The target was a bacterial DUF1905 domain-containing protein.

Target sequence: MKNEGMKFEFSAKPYHYSATEGMVGWVFVSLPKEISIDIRNIFKCLEEGWGRLKVTAIIGNTQWQTAIWFDTKQDTYLLPLKAAVRKKECIELNKPLQVIVCV

Starting nanobody, numbered sequentially: EVQLLESGGGLVQPGGSLRLSCAASGFTISNYHMSWVRQAPGKGPEWVSGIDYVKGNTYYADSVKGRFTISRDNSKNTLYLQMNSLRAEDTAVYYCARTLMPFDDGGYLTDYRGQGTLVTVSS

Folding the sequences together gives this model.
């Protein structure tokens, strides 16, 4: 990737984010709270509509352009893990996953 | 405790107007993204409109653009949906929802919604 942004590396366990309206199957990792606060303090001015913050995500051998969103309920950023990425990297729910997010 | 209470639904003729209200309690509405979602009989939920917490930007499904207007009154902790030029296909139970983020092609992740208010558009 040509992106030279700040890198944040962390471990997180992928989980289903439950929705009551039948939105089952959405999978996320939460960025650690300290990292989330640091990112927001530095980059809040770049948040787009819906609080979208553009990032490059890296998991294993997969690097892709995506976004994180700040969840004011938890005070953490959420990174969605699309099905294609989960399949390619054999990502399992509730298992530690090493993630890099470049902002 | 988070609560969302919709009101303002009813029976209206095609071409008519209704204004829906959603009174929120247990949280400050301006700190969250909010949406209206509707569910017609026998169909799945359809996202209708949203307002974000960033700058109060508003968003609309193509099926309602130009006819519906979402707004909020932060002093009353209340969300509104002004529905004009109503059509039979707008008939549905309308839910107020607290939204975390847009997701995938038109999907929206919500963590709370109200019990809904019925809008029936019929001649």
């Amino acid at each position: 990737m040509k992106n030279e942004g700040m890198k944040f590396e962390f471990s997180a366990k992928p989980y289903h984010y439950s929705a009551t309206e039948g939105m089952v199957g959405w999978v996320f990792v939460s960025l650690p709270k300290e990292i989330s606060i640091d990112i927001r303090n530095i980059f809040k001015c770049l948040e787009e509509g819906w609080g979208r913050l553009k990032v490059t995500a890296i998991i294993g051998n997969t690097q892709w352009q995506t976004a994180i969103w700040f969840d004011t309920k938890q005070d953490t950023y959420l990174l969605p893990l699309k099905a294609a990425v989960r399949k390619k990297e054999c990502i399992e729910l509730n298992k530690p996953l090493q993630v890099i997010v470049c902002v | 405790e988070v609560q969302l209470l919709e009101s303002g639904g009813g029976l209206v003729q095609p071409g008519g107007s209704l204004r829906l209200s959603c009174a929120a309690s247990g949280f400050t509405i301006s700190n969250y993204h909010m949406s209206w979602v509707r569910q017609a009989p026998g169909k799945g939920p359809e996202w209708v409109s949203g307002i974000d917490y960033v700058k109060g930007n508003t968003y609309y499904a193509d099926s309602v653009k130009g006819r519906f207007t979402i707004s909020r009154d932060n002093s009353k902790n209340t969300l509104y949906l002004q529905m004009n030029s109503l059509r039979a296909e707008d008939t549905a139970v309308y839910y107020c929802a607290r939204t975390l983020m847009p997701f995938d092609d038109g999907g929206y992740l919500t963590d709370y919604r109200g019990q809904g208010t019925l809008v029936t558009v019929s001649s």

All structures and binding changes below were predicted by a computational model, not measured.

## Mutant 1: L100D

The binder's L100, in CDR3, rested against target Y17 and D71. Here L100D lowered predicted binding. No reliable complex emerged, but aspartate probably sacrificed hydrophobic contact while bringing a negative charge near D71.

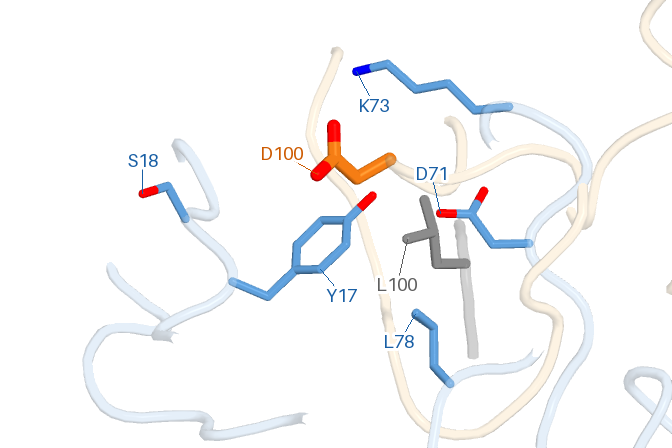
L100D overlaid on the earlier pose, with the old side chain gray, the new one orange and target Y17, D71 and L78 blue. Throughout, dashed lines are the polar contacts of just the one model drawn; the text follows the consensus of the predictions, so the two can differ.

## Mutant 2: F103S+Y112K

In CDR3, F103 lay against target W26, while Y112 grazed target K73. The predicted effect of F103S+Y112K on binding was negative. The pose was uncertain. Lost aromatic packing was a plausible cause, although neither substitution was tested alone.

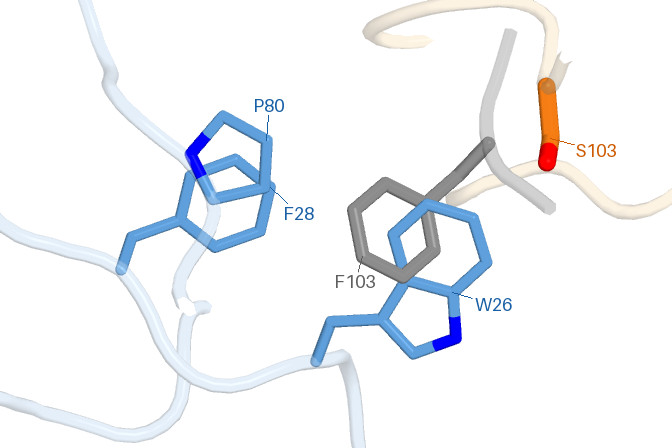
F103S beside target W26, F28 and P80.

## Mutant 3: L100K

L100K put a positive charge in place of the leucine touching target Y17 and D71. This binder was predicted to underperform the running best and could not be placed reliably. With both charges disfavored, the site appeared to prefer a nonpolar residue.

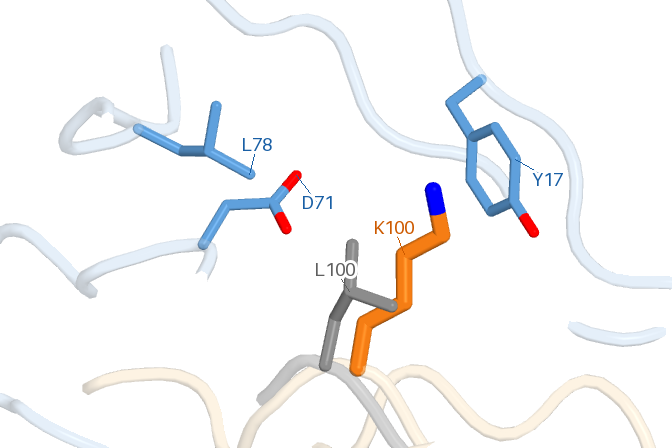
L100K beside target Y17, D71 and L78.

## Mutant 4: R98Q

R98Q neutralized a CDR3 arginine that only brushed target K73. The computed verdict was destabilizing for binding. No dependable pose resulted, and the marginal original contact did not explain the loss.

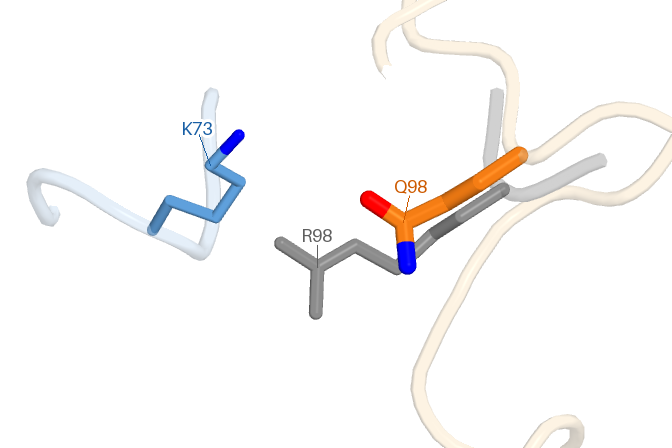
R98Q near target K73.

## Mutant 5: D52S

In CDR2, D52 touched target W50 and hydrogen-bonded to its backbone. With D52S applied, binding was expected to weaken. The new contacts were uncertain, but serine may have been too short to keep that bond.

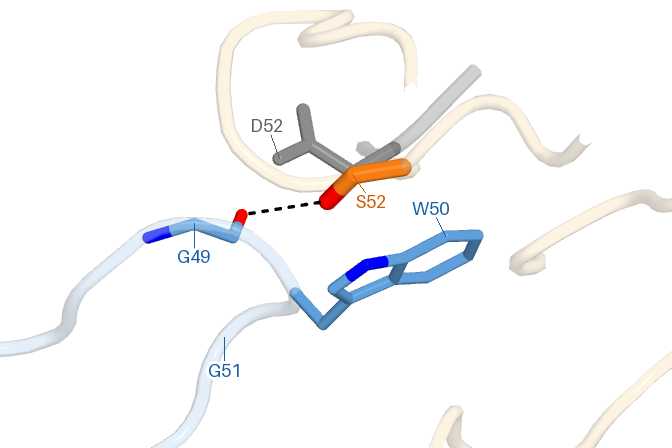
D52S beside target G49, W50 and G51.

## Mutant 6: H33L+Y59N

H33 in CDR1 and Y59 in CDR2 both pressed against target W50, and H33 also hydrogen-bonded to its backbone. Here H33L+Y59N reduced modelled binding. The model found no convincing pose. Losing either ring, or the histidine's hydrogen bond, could have been responsible.

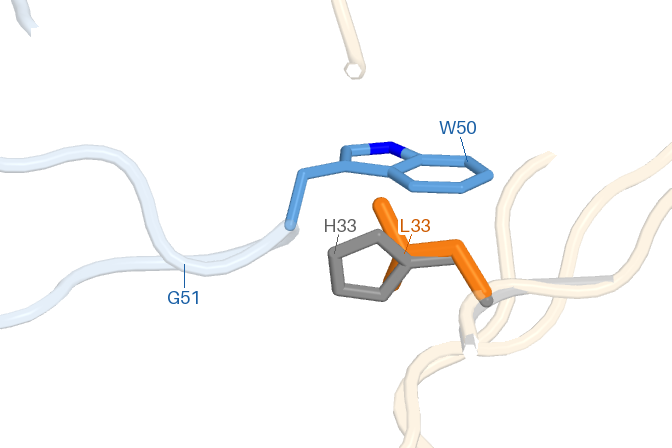
H33L overlaid on the earlier pose, with target W50 and G51.

## Mutant 7: D52Q

D52Q replaced the aspartate bonded to the target's W50 backbone with a longer, neutral amide. Its computed effect on binding was negative. The geometry was unresolved, but together with the serine result, this suggested that the carboxylate, a strong hydrogen-bond acceptor, mattered.

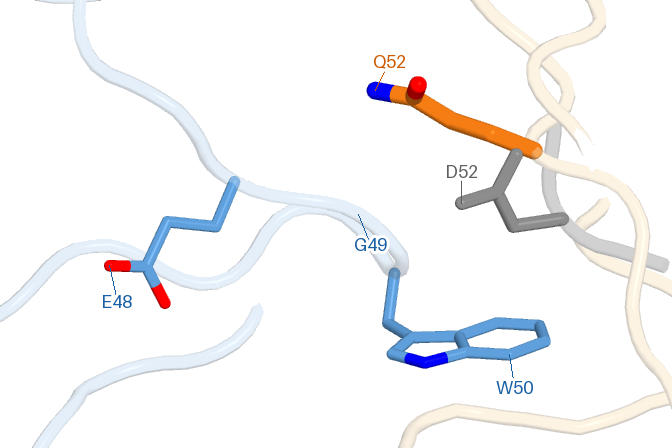
D52Q beside target E48, G49 and W50.

## Mutant 8: D52E+Y108F

D52E+Y108F altered two residues touching target W50, lengthening the CDR2 acid and removing a CDR3 hydroxyl. This binder outperformed the running best in predicted binding and replaced it.

E52 kept the backbone bond and lay against target G49 and W50, while F108 stayed on W50. Elsewhere, binder Y32 gained contact with target K73, binder K55 met target E48, and binder Y53 hydrogen-bonded to target T72. The longer acid may have seated the loops better, though the substitutions' contributions could not be separated.

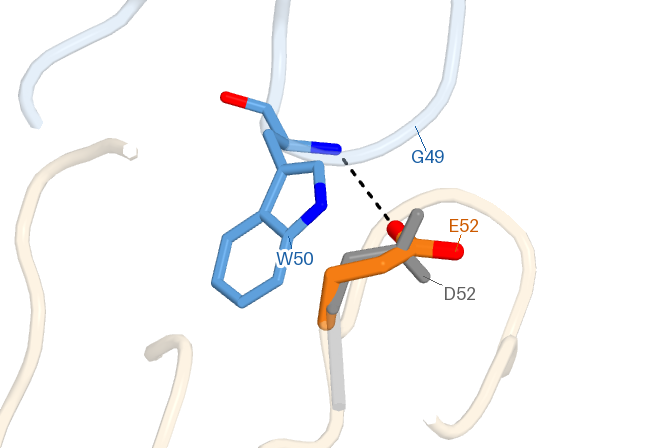
D52E beside target G49 and W50.

## Mutant 9: E52Y+M101V

E52Y+M101V changed the glutamate at target G49 and W50, along with the CDR3 methionine against target F28 and W69. The modelled verdict was strongly destabilizing for binding. No trustworthy pose remained. Tyrosine removed the carboxylate and valine shortened a hydrophobic contact, so either could have hurt.

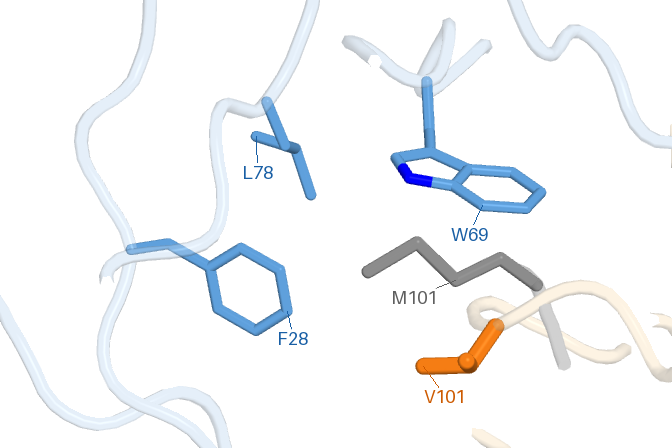
M101V overlaid on the earlier pose, with target F28, W69 and L78.

## Mutant 10: D111Y

In CDR3, D111 made only glancing contact with target Y17 and K73. With D111Y applied, binding was expected to weaken greatly. The binder's placement was unclear, but it may have lost an attraction to K73 or been crowded by the ring.

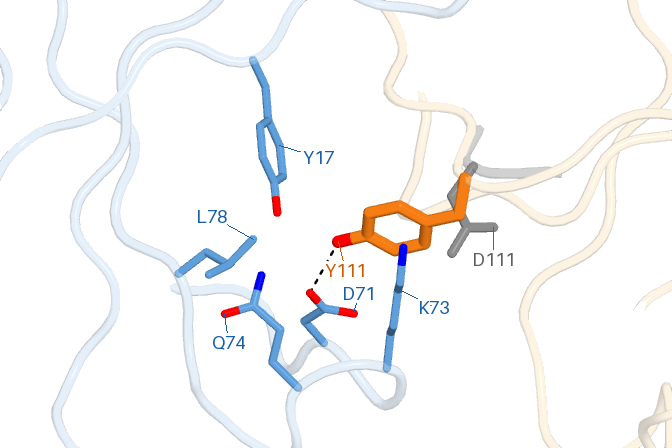
D111Y near target Y17, D71 and K73.

## Mutant 11: Y53A+F108Y

Y53 in CDR2 hydrogen-bonded to target R40 and T72, and F108 rested on target W50. Here Y53A+F108Y lowered predicted binding. No reliable structure resulted. Alanine's inability to form those side-chain bonds offered a likely reason, though the restored tyrosine could not be excluded.

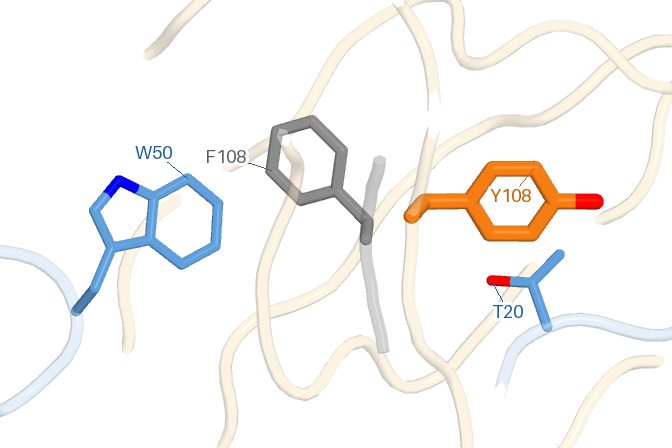
F108Y overlaid on the earlier pose, with target T20 and W50.

## Mutant 12: G107R

G107 in CDR3 had no consistent contact with the target. The predicted effect of G107R on binding was positive, and this mutant became the running best. The arginine only skimmed target V24 and W26, too little to explain the gain. Replacing glycine might have stiffened the loop.

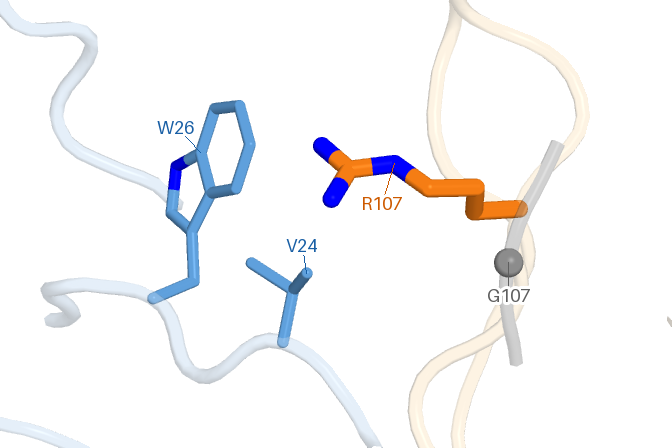
G107R near target V24 and W26.

## Mutant 13: M101I+T110A

In CDR3, M101 touched target F28 and W69, while T110 hydrogen-bonded to target T20 through both backbone and side chain. The binder carrying M101I+T110A fell far below the running best in computed binding. Its pose was doubtful. Isoleucine, β-branched like valine, may have fitted poorly, and alanine lacked threonine's hydroxyl.

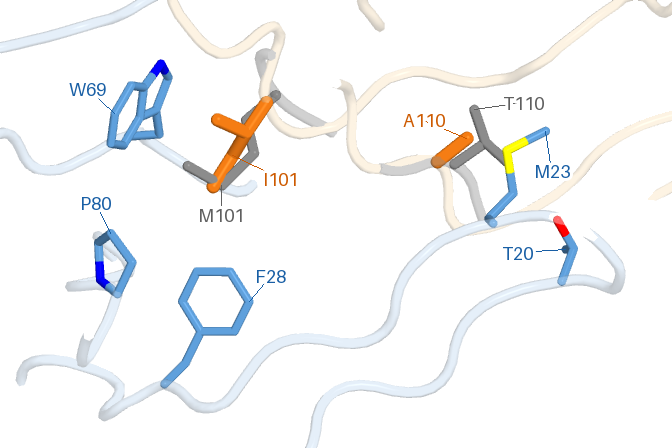
M101I+T110A with target T20, F28 and W69.

## Mutant 14: Y32H+D111Y

Y32 in CDR1 lay against target T72 and K73, and D111 now formed a salt bridge with that lysine. For Y32H+D111Y, the predicted verdict was strongly destabilizing for binding.

H32 hydrogen-bonded to target T72, and Y111 leaned on target Y17 and K73. Binder Y53, M101 and F103 gained packing, but binder N31, Y53 and K55 lost hydrogen bonds. The added packing apparently could not replace the polar interactions, and both D111Y results were consistent with a preference for the acid.

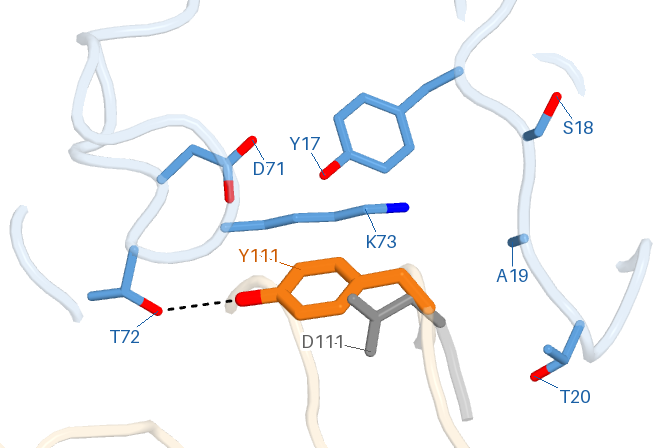
D111Y near target Y17, T20, T72 and K73.

## Mutant 15: P102L

P102 in CDR3 nestled against target W50 and W69. With P102L applied, binding was expected to weaken. Leucine retained only the W50 contact. Binder F103 reached target W69 and binder D104 formed a salt bridge with target R52, but binder E52, Y53 and K55 lost hydrogen bonds. Proline's rigid ring probably helped keep the interface aligned.

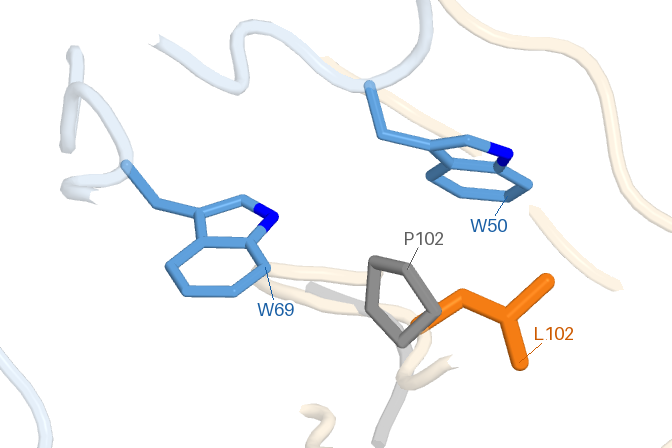
P102L beside target W50 and W69.

## Mutant 16: I51N

I51 in CDR2 scarcely reached target W50. Here I51N raised predicted binding and was carried forward. Asparagine made no persistent target contact, while binder K55 gained contact with target G49. The benefit was presumably indirect, perhaps through a shift in CDR2.

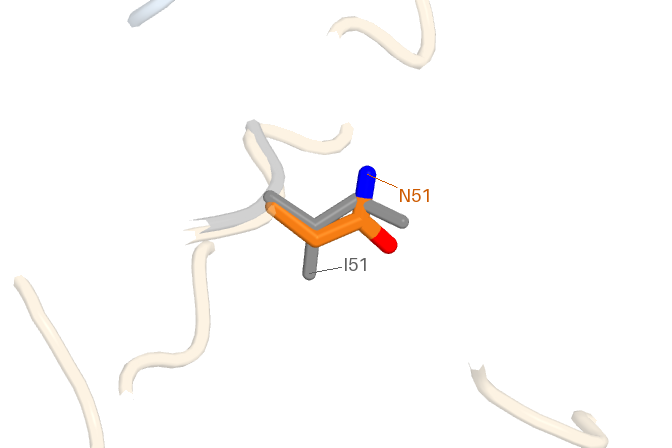
I51N, with no target residue close enough to be drawn.

## Mutant 17: F103M+F108Y

In CDR3, F103 touched target W26 and F108 touched target W50. The modelled effect of F103M+F108Y on binding was positive, and both substitutions were kept. Each new residue retained the same partner, so the contacts did not explain the gain. Flexible methionine may have fitted W26 better, but its effect was not isolated.

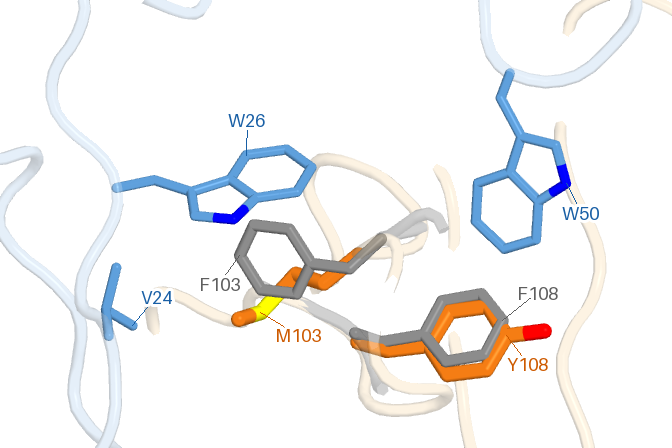
F103M+F108Y with target V24, W26 and W50.

## The resulting design

The overall best carried I51N+D52E+F103M+G107R, with position 108 back at tyrosine, and was predicted to bind far better than the starting nanobody.

Final sequence: EVQLLESGGGLVQPGGSLRLSCAASGFTISNYHMSWVRQAPGKGPEWVSGNEYVKGNTYYADSVKGRFTISRDNSKNTLYLQMNSLRAEDTAVYYCARTLMPMDDGRYLTDYRGQGTLVTVSS

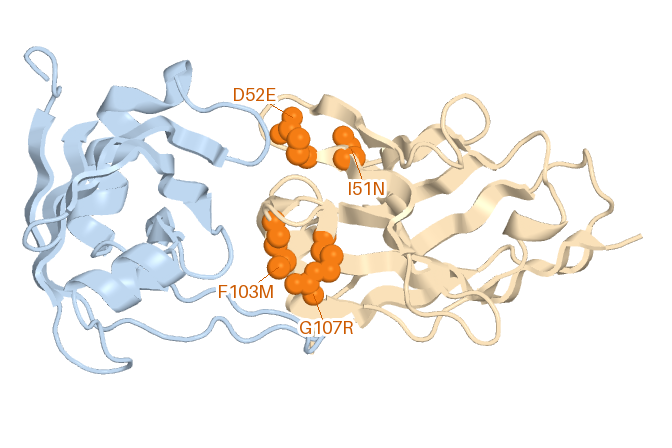
The final complex, with the target pale blue, the binder pale orange and side chains differing from the start as orange spheres.

The predictions favored a binder that surrounded target W50 with H33, Y59, P102 and an aromatic residue at 108, while an acid at 52 bonded to the W50 backbone. They also favored nonpolar CDR3 side chains on the target's other aromatics: leucine at 100 against Y17, methionine at 101 against F28 and W69, and methionine or phenylalanine at 103 against W26.

Polar contacts completed the modelled interface, pairing binder Y53 with target R40 and T72, binder T110 with target T20, and binder D111 with target K73. Binder N51, R98 and R107 were preferred despite little direct contact. The predictions argued against charge at 100, neutral residues at 52, leucine at 102 and tyrosine at 111. On the weaker evidence of paired substitutions, they also disfavored β-branching at 101 and small side chains at 53 or 103.